# Antibody Fv design against a bacterial DUF465 protein

The target was a bacterial DUF465 domain-containing protein, of which this sequence may be a single domain: MSETGHDLHSLFPGQGPALHALKLQDAHFRTLAEQHHDVTLEIQRIEDGLVAASDQRVEALKKQRLQLLDEVAALVAAHEAA

The site lay along its helices and an adjoining loop, and presented acidic, basic and hydrophobic side chains. The binder was an antibody Fv with this starting sequence: VH: QVQLQESGPGLVAPSQSLSITCTVSGFSLSTALINWVRQPPGKGLEWLGMITSLGDTIYNSALKSRLSISKDNSKSQVFLKMNSLHTDDTARYYCARDYEDGMEYWGQGTTLTVSS VL: DIVLTQSPASLSASVGETVTITCRASGNVGKHLAWYQQKQGKSPQLLVYSASTLADGVPSRFSGSGSGTQYSLKINSLQPEDFGSYYCQHLRKGQWTFGGGTKLEIK

Folding the sequences together gives this model.
Amino acid sequence: MSETGHDLHSLFPGQGPALHALKLQDAHFRTLAEQHHDVTLEIQRIEDGLVAASDQRVEALKKQRLQLLDEVAALVAAHEAA
Amino acid sequence: QVQLQESGPGLVAPSQSLSITCTVSGFSLSTALINWVRQPPGKGLEWLGMITSLGDTIYNSALKSRLSISKDNSKSQVFLKMNSLHTDDTARYYCARDYEDGMEYWGQGTTLTVSS
Amino acid sequence: DIVLTQSPASLSASVGETVTITCRASGNVGKHLAWYQQKQGKSPQLLVYSASTLADGVPSRFSGSGSGTQYSLKINSLQPEDFGSYYCQHLRKGQWTFGGGTKLEIK
């Protein structure tokens, strides 16, 4: 995944070590990362024309993706502060 | 550990309705995309439909008039209903979770027999 | 709707042989094609997605290839655990379409 720039590694540049550590150490991070991946997949399928969806549905998915990203950002910040 | 498990009635009479529950664990149902697939004895796989993260449903066009898929995120359950059963609906029924361009995680399936 | 036609419908091969199974689509599927293995009495397992990407844990003796309307699954150095049925699948307009399957029997 993904050359669209919506994968977590692309969204947190220079913070790969924190993401890697969280992946290994934090079950909540793994849950959020999985949820973010699922929503990103659904958006990608719609934007690639493989699945139809209303503009309203697409915007709801993008809002959900952003909410998940905010939660991941909080975990990264907490990890780096420790 | 990702797991999906189907449960259903086993045996149903023709013209009645099927209700099968897929119980999931090890992942968040709220964002997952879940498919239903069946396989008649000795035959191939047939996709029935799917439910998206936000609850939209898409059905196999040949079966759409008889199918209903829903879910309850708080119970980690996905439901398949099929009306007006015939003996041709005898099959093993699976639920499966999407990951990437494929269905990566499958349940064991549950057998439905439609017989008088 | 796109129809996926698999060939052969069945084949027999010996351990150690290389086999190729094909999937022909009635229209261009743009490499959105997956391959599944199903052993007798078990659930299907994803082998390949996006035409050529191996799923996690799948041995490197499996490989997928193709584009447009023609796709293949190749199994090098066939092992006893490889017998079973193989299905191709495509997603189009929110529908997953399976091919009719190929039954692989080990001699």

H: and L: mark the heavy and light chains, unprefixed residues belong to the target, and numbering runs sequentially along each chain. All structures and outcomes here were computed, and none was tested by experiment.

At the start, CDR-H1 lay against Q35, D38 and V39, and CDR-H2 against E42, R57 and L61. CDR-H3 reached E34, H37, D38 and R45, while the light chain mainly met the loop at L50. Each step was compared with the baseline, the best design up to that point.

Step 1. The edits G to E at position H:26, A to L at H:32 and L to F at H:54 scored far below the baseline. H:G26 and H:A32 had only grazed E34 and D38, while H:L54 had rested against R57 and L61. The variant could not be placed reliably on the target. Charge repulsion near E34 or crowding by the larger side chains may have been responsible.

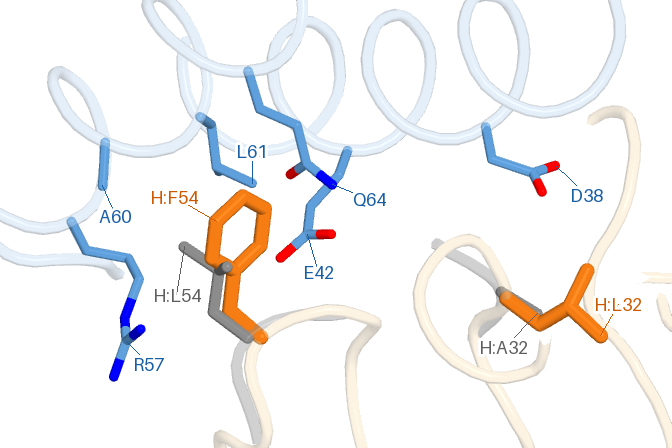
L to F at H:54 and A to L at H:32, overlaid on the baseline pose near D38, R57 and L61, with old side chains gray, new ones orange and target residues blue. Each close-up shows one of several predicted models, with close polar atoms joined by dashes; the text follows the consensus of the predictions, so the two can differ.

Step 2. With S to N at position H:53 and G to P at L:94, the design scored far below the baseline. H:S53 had hydrogen-bonded to E42, and the backbone of L:G94 to that of L50. No dependable pose remained. Asparagine may have been too long for the serine's place, while proline restricts the backbone and has no amide hydrogen to donate.

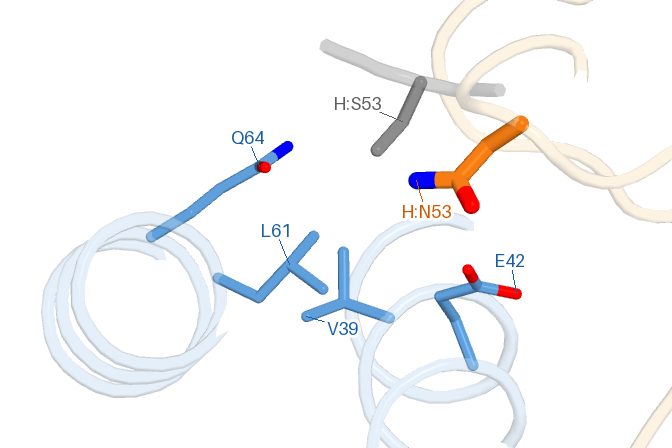
S to N at H:53, with V39, E42, L61 and Q64.

Step 3. Together, I to F at position H:58 and K to P at L:93 scored above the baseline, and both were carried forward. Isoleucine had scarcely reached V51, whereas phenylalanine lay against it. Proline traded the lysine's backbone hydrogen bond with L50 for close contact with that residue, and elsewhere H:R97 stopped resting against E34. Better coverage of the hydrophobic loop plausibly outweighed the losses, though neither edit was tested alone.

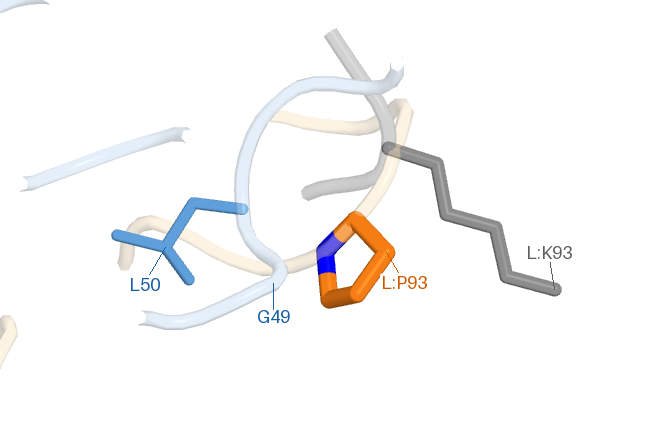
K to P at L:93, beside G49 and L50.

Step 4. Combining A to K at position H:32, L to D at L:91 and R to I at L:92 scored far below the baseline. H:A32 had skimmed D38, L:L91 had leaned on L50, and L:R92 had just brushed L50. The new contacts were uncertain. Aspartate would put a charge against a hydrophobic partner, and lysine may have lacked room despite the acid nearby.

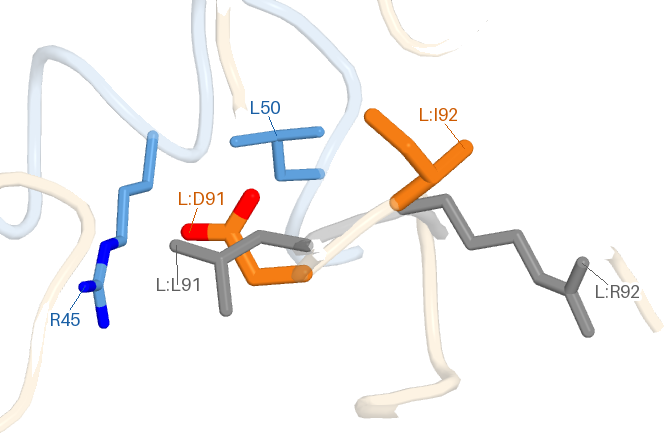
L to D at L:91 and R to I at L:92, overlaid on the baseline pose with R45 and L50.

Step 5. The edits S to T at position H:30 and T to S at H:31 scored far below the baseline. H:S30 had been marginal to Q35, but H:T31 had nestled among Q35, D38 and V39 and hydrogen-bonded to D38. The variant found no convincing placement. Serine keeps the hydroxyl, so the lost methyl may have mattered, as may the added one next door.

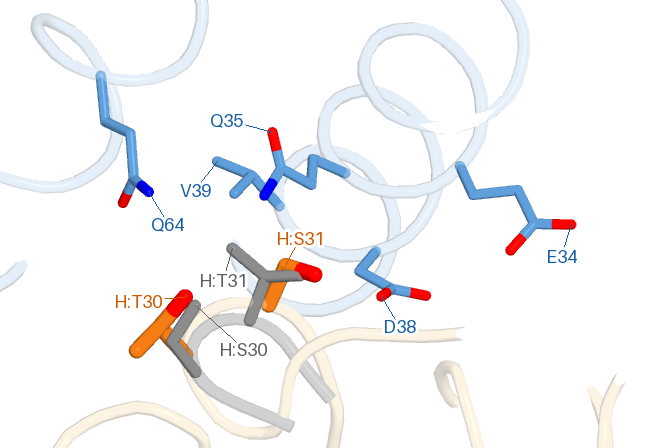
T to S at H:31 and S to T at H:30, overlaid on the baseline pose near Q35, D38 and V39.

Step 6. A variant with R to K at position H:97, Y to R at H:99 and L to V at L:91 scored far below the baseline. The original residues had supplied a salt bridge to D38, close contact and a backbone hydrogen bond with H37, and contact with L50, respectively. The new pose was unreliable. Lysine keeps the charge but lacks arginine's forked head, and the other edits removed an aromatic ring and shortened a hydrophobic side chain.

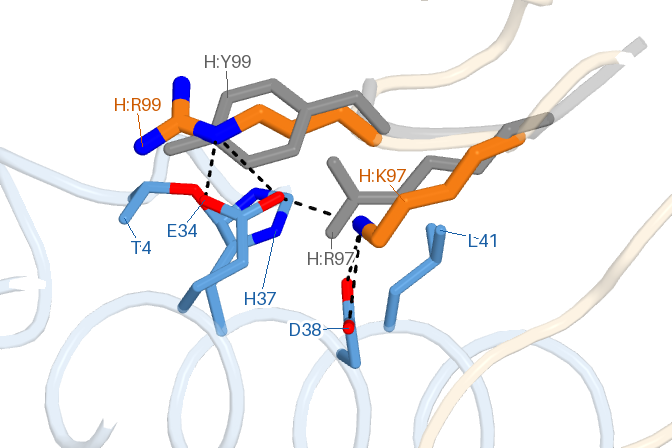
Y to R at H:99 and R to K at H:97, near E34, H37 and D38.

Step 7. The edits S to P at position H:28, L to I at H:33 and S to R at H:53 left the design scoring far below the baseline. The serines had hydrogen-bonded to Q35 and E42, and H:L33 had lain against E42. No trustworthy arrangement emerged. Proline removed a hydroxyl, and although arginine complements glutamate in charge, it may have been too large here, like asparagine in step 2.

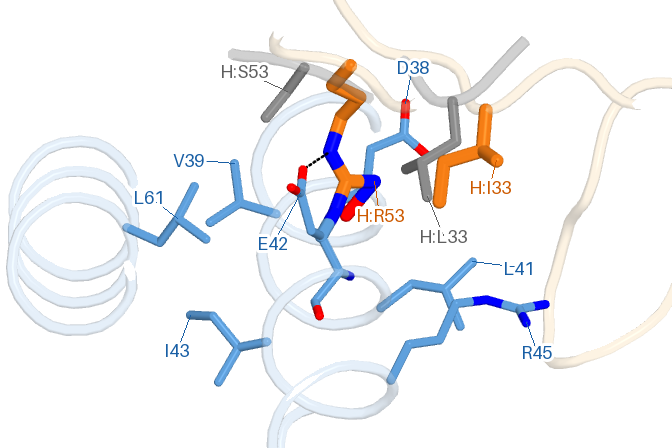
S to R at H:53 and L to I at H:33, around V39, E42 and R45.

Step 8. With S to L at position H:28, R to N at H:97 and D to W at H:101, the score fell far below the baseline. These positions had provided a hydrogen bond to Q35 and salt bridges to D38 and R45. The complex was left unresolved, plausibly because the replacements removed the hydroxyl and both charges at once.

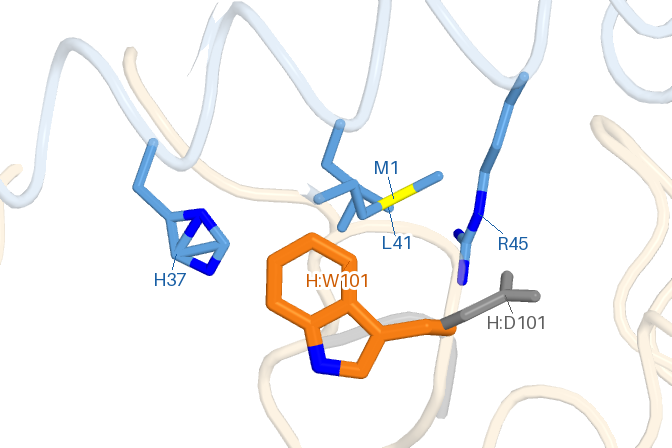
D to W at H:101, overlaid on the baseline pose near H37, L41 and R45.

Step 9. The pair T to K at position H:31 and D to E at H:98 scored far below the baseline. H:T31 had fitted against Q35, D38 and V39, and H:D98 had formed a salt bridge with R45. The variant had no well-defined pose. Both charges suited their neighbors, so the longer side chains may have been the problem. Together with step 5, this hinted that H:31 needed threonine's particular shape.

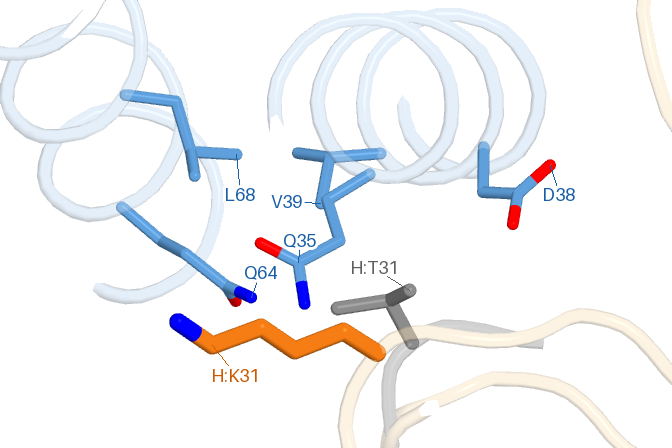
T to K at H:31, among Q35, D38, V39 and Q64.

Step 10. The edits G to A at position H:26, S to L at H:28 and F to P at H:58 scored far below the baseline. H:G26 had been peripheral, but H:S28 had hydrogen-bonded to Q35 and H:F58 had covered V51. No new contacts could be assigned with confidence. Leucine again removed the hydroxyl, and proline both removed the aromatic ring and constrained the backbone.

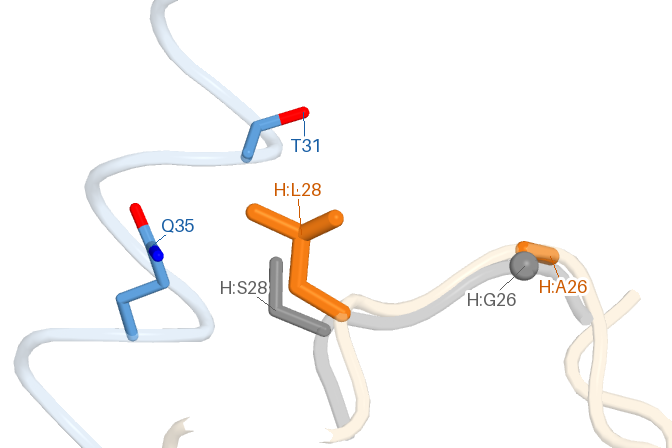
S to L at H:28 and G to A at H:26, near T31 and Q35.

Step 11. Making G to E at position H:26, F to I at H:58 and W to Y at L:96 gave a score far below the baseline. H:F58 had lain against V51, while L:W96 had lightly touched R45, L50 and V51. The placement became uncertain. The starting design had tolerated isoleucine at H:58, which cast suspicion on the other edits. Every variant replacing H:G26 fared badly, perhaps because the loop needed glycine's flexibility, though each carried additional edits.

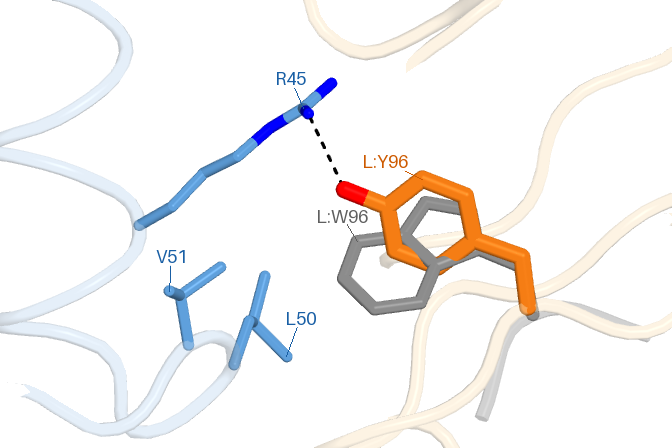
W to Y at L:96, with R45, L50 and V51.

Step 12. The design with M to T at position H:50 and H to L at L:32 scored far below the baseline. H:M50 had no consistent target contact, whereas L:H32 had hydrogen-bonded to D48 and rested against D48 and L50. No credible pose resulted. Leucine's side chain cannot make that bond, and the methionine may have supported the binder's own structure.

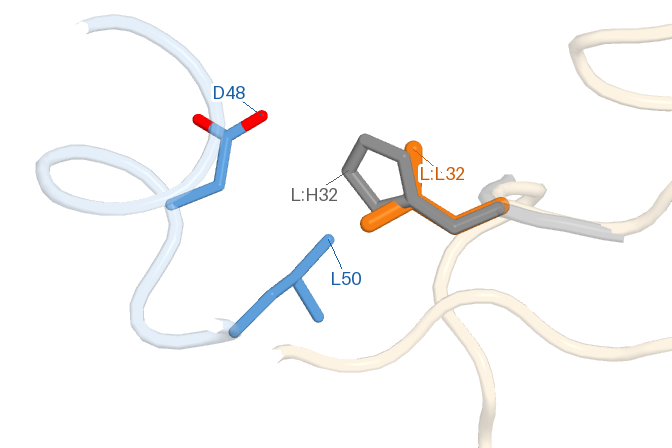
H to L at L:32, overlaid on the baseline pose beside D48 and L50.

Step 13. The edits L to F at position H:33 and Y to A at H:99 scored far below the baseline. H:L33 had sat against E42 and H:Y99 against H37, and the variant could not be positioned with confidence. Alanine could in principle keep the backbone hydrogen bond to H37 but not the ring's contact. At H:33, phenylalanine, like isoleucine in step 7, may have had the wrong shape.

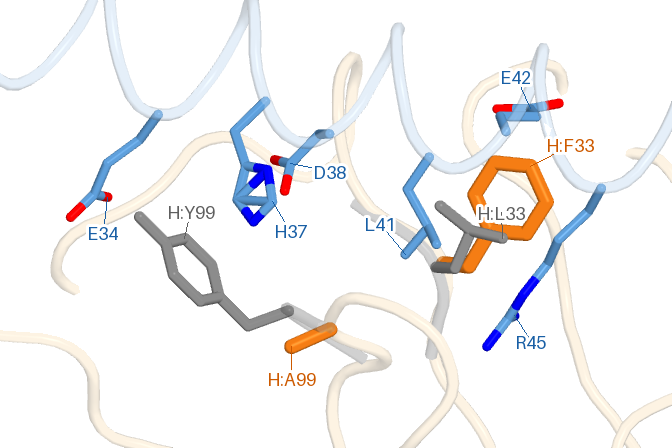
L to F at H:33 and Y to A at H:99, overlaid on the baseline pose near H37, E42 and R45.

Step 14. A single edit, D to E at position H:56, scored below the baseline. Glutamate kept the salt bridge with R57 and added close contact with it, and H:R97 settled against E34 again. These contacts did not explain the decline, although a longer, more flexible side chain may cost more to hold in place.

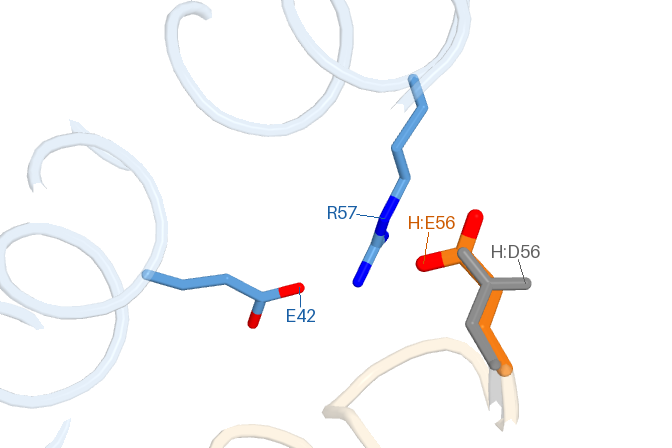
D to E at H:56, with E42 and R57.

Step 15. On its own, T to V at position H:52 scored above the baseline and was kept. Threonine had hardly met E42, whereas valine fitted against it, and neighboring H:S53 gained a backbone hydrogen bond to E42. Exchanging a hydroxyl for a methyl preserves the shape and probably suited the glutamate's nonpolar stem, leaving its carboxylate to H:S53.

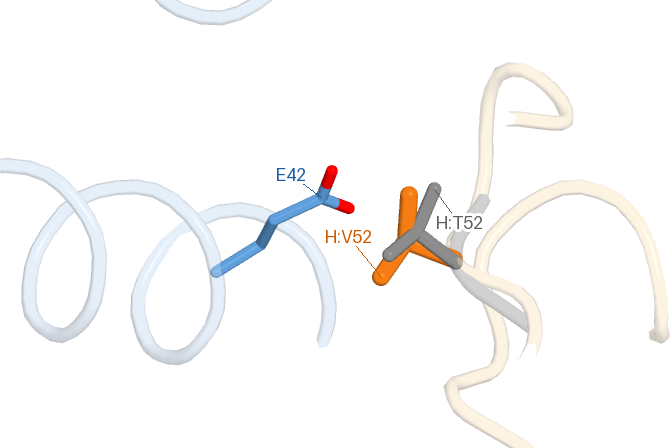
T to V at H:52, beside E42.

Step 16. Pairing R to L at position H:97 with Y to W at framework position L:49 scored far below the baseline. H:R97 had formed a salt bridge with D38, and L:Y49 had no regular target contact. The pose was again indeterminate. Lysine, asparagine and leucine had now all appeared at H:97 in poor variants, suggesting that arginine mattered, though it was never replaced alone.

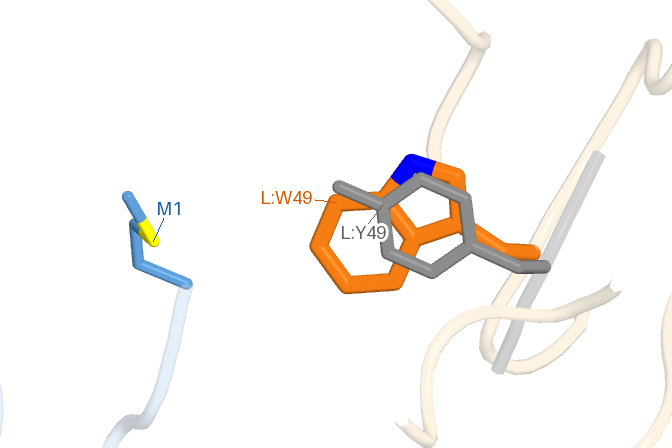
Y to W at L:49, overlaid on the baseline pose near M1.

Step 17. The edits H to Y at position L:32, R to G at L:92 and G to N at L:94 scored above the baseline, and all were kept. Tyrosine preserved the hydrogen bond to D48 and lay against both D48 and L50. Glycine at L:92, like the arginine, only brushed L50. At L:94, where contact had become faint, asparagine restored the backbone pairing with L50 and hydrogen-bonded to the backbone of A52. H:L33, H:D98 and H:E100 also gained contacts with R45. A better-seated light chain was a plausible cause, but no single edit could be credited.

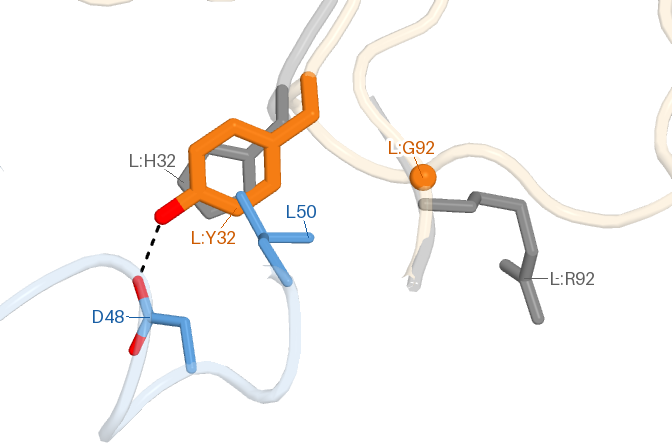
H to Y at L:32 and R to G at L:92, with D48 and L50.

The best design combined the edits of steps 3, 15 and 17 and scored far above the start, with a moderately confident predicted interface. Its sequence was: VH: QVQLQESGPGLVAPSQSLSITCTVSGFSLSTALINWVRQPPGKGLEWLGMIVSLGDTFYNSALKSRLSISKDNSKSQVFLKMNSLHTDDTARYYCARDYEDGMEYWGQGTTLTVSS VL: DIVLTQSPASLSASVGETVTITCRASGNVGKYLAWYQQKQGKSPQLLVYSASTLADGVPSRFSGSGSGTQYSLKINSLQPEDFGSYYCQHLGPNQWTFGGGTKLEIK

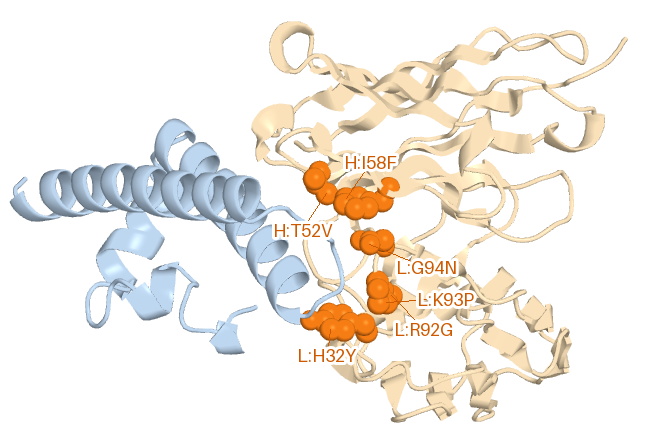
The final complex, with the target pale blue, the binder pale orange and side chains that differ from the start as orange spheres.

Along the helices, the predictions favored small hydroxyl side chains: H:S28 at Q35, H:T31 at D38 and V39, and H:S53 at E42. Aliphatic H:L33 and H:V52 flanked E42, H:L54 met R57 and L61, and aromatic H:Y99 covered H37. The preferred charge pairs were H:R97 with D38, H:D98 and H:D101 with R45, and H:D56 with R57. At the loop, the predictions favored aromatic cover from H:F58 over V51 and A52 and from L:Y32 over D48 and L50, with L:N94 bonding to the backbone and L:W96 against nearby R45.

They disfavored lengthening the acid at H:56 and, less certainly, enlarging the small polar residues, removing salt bridges, replacing H:G26 or putting a charge at L:91. Only the preferences at H:52 and H:56 came from isolated edits; the rest were inferred from combined edits and modelled contacts.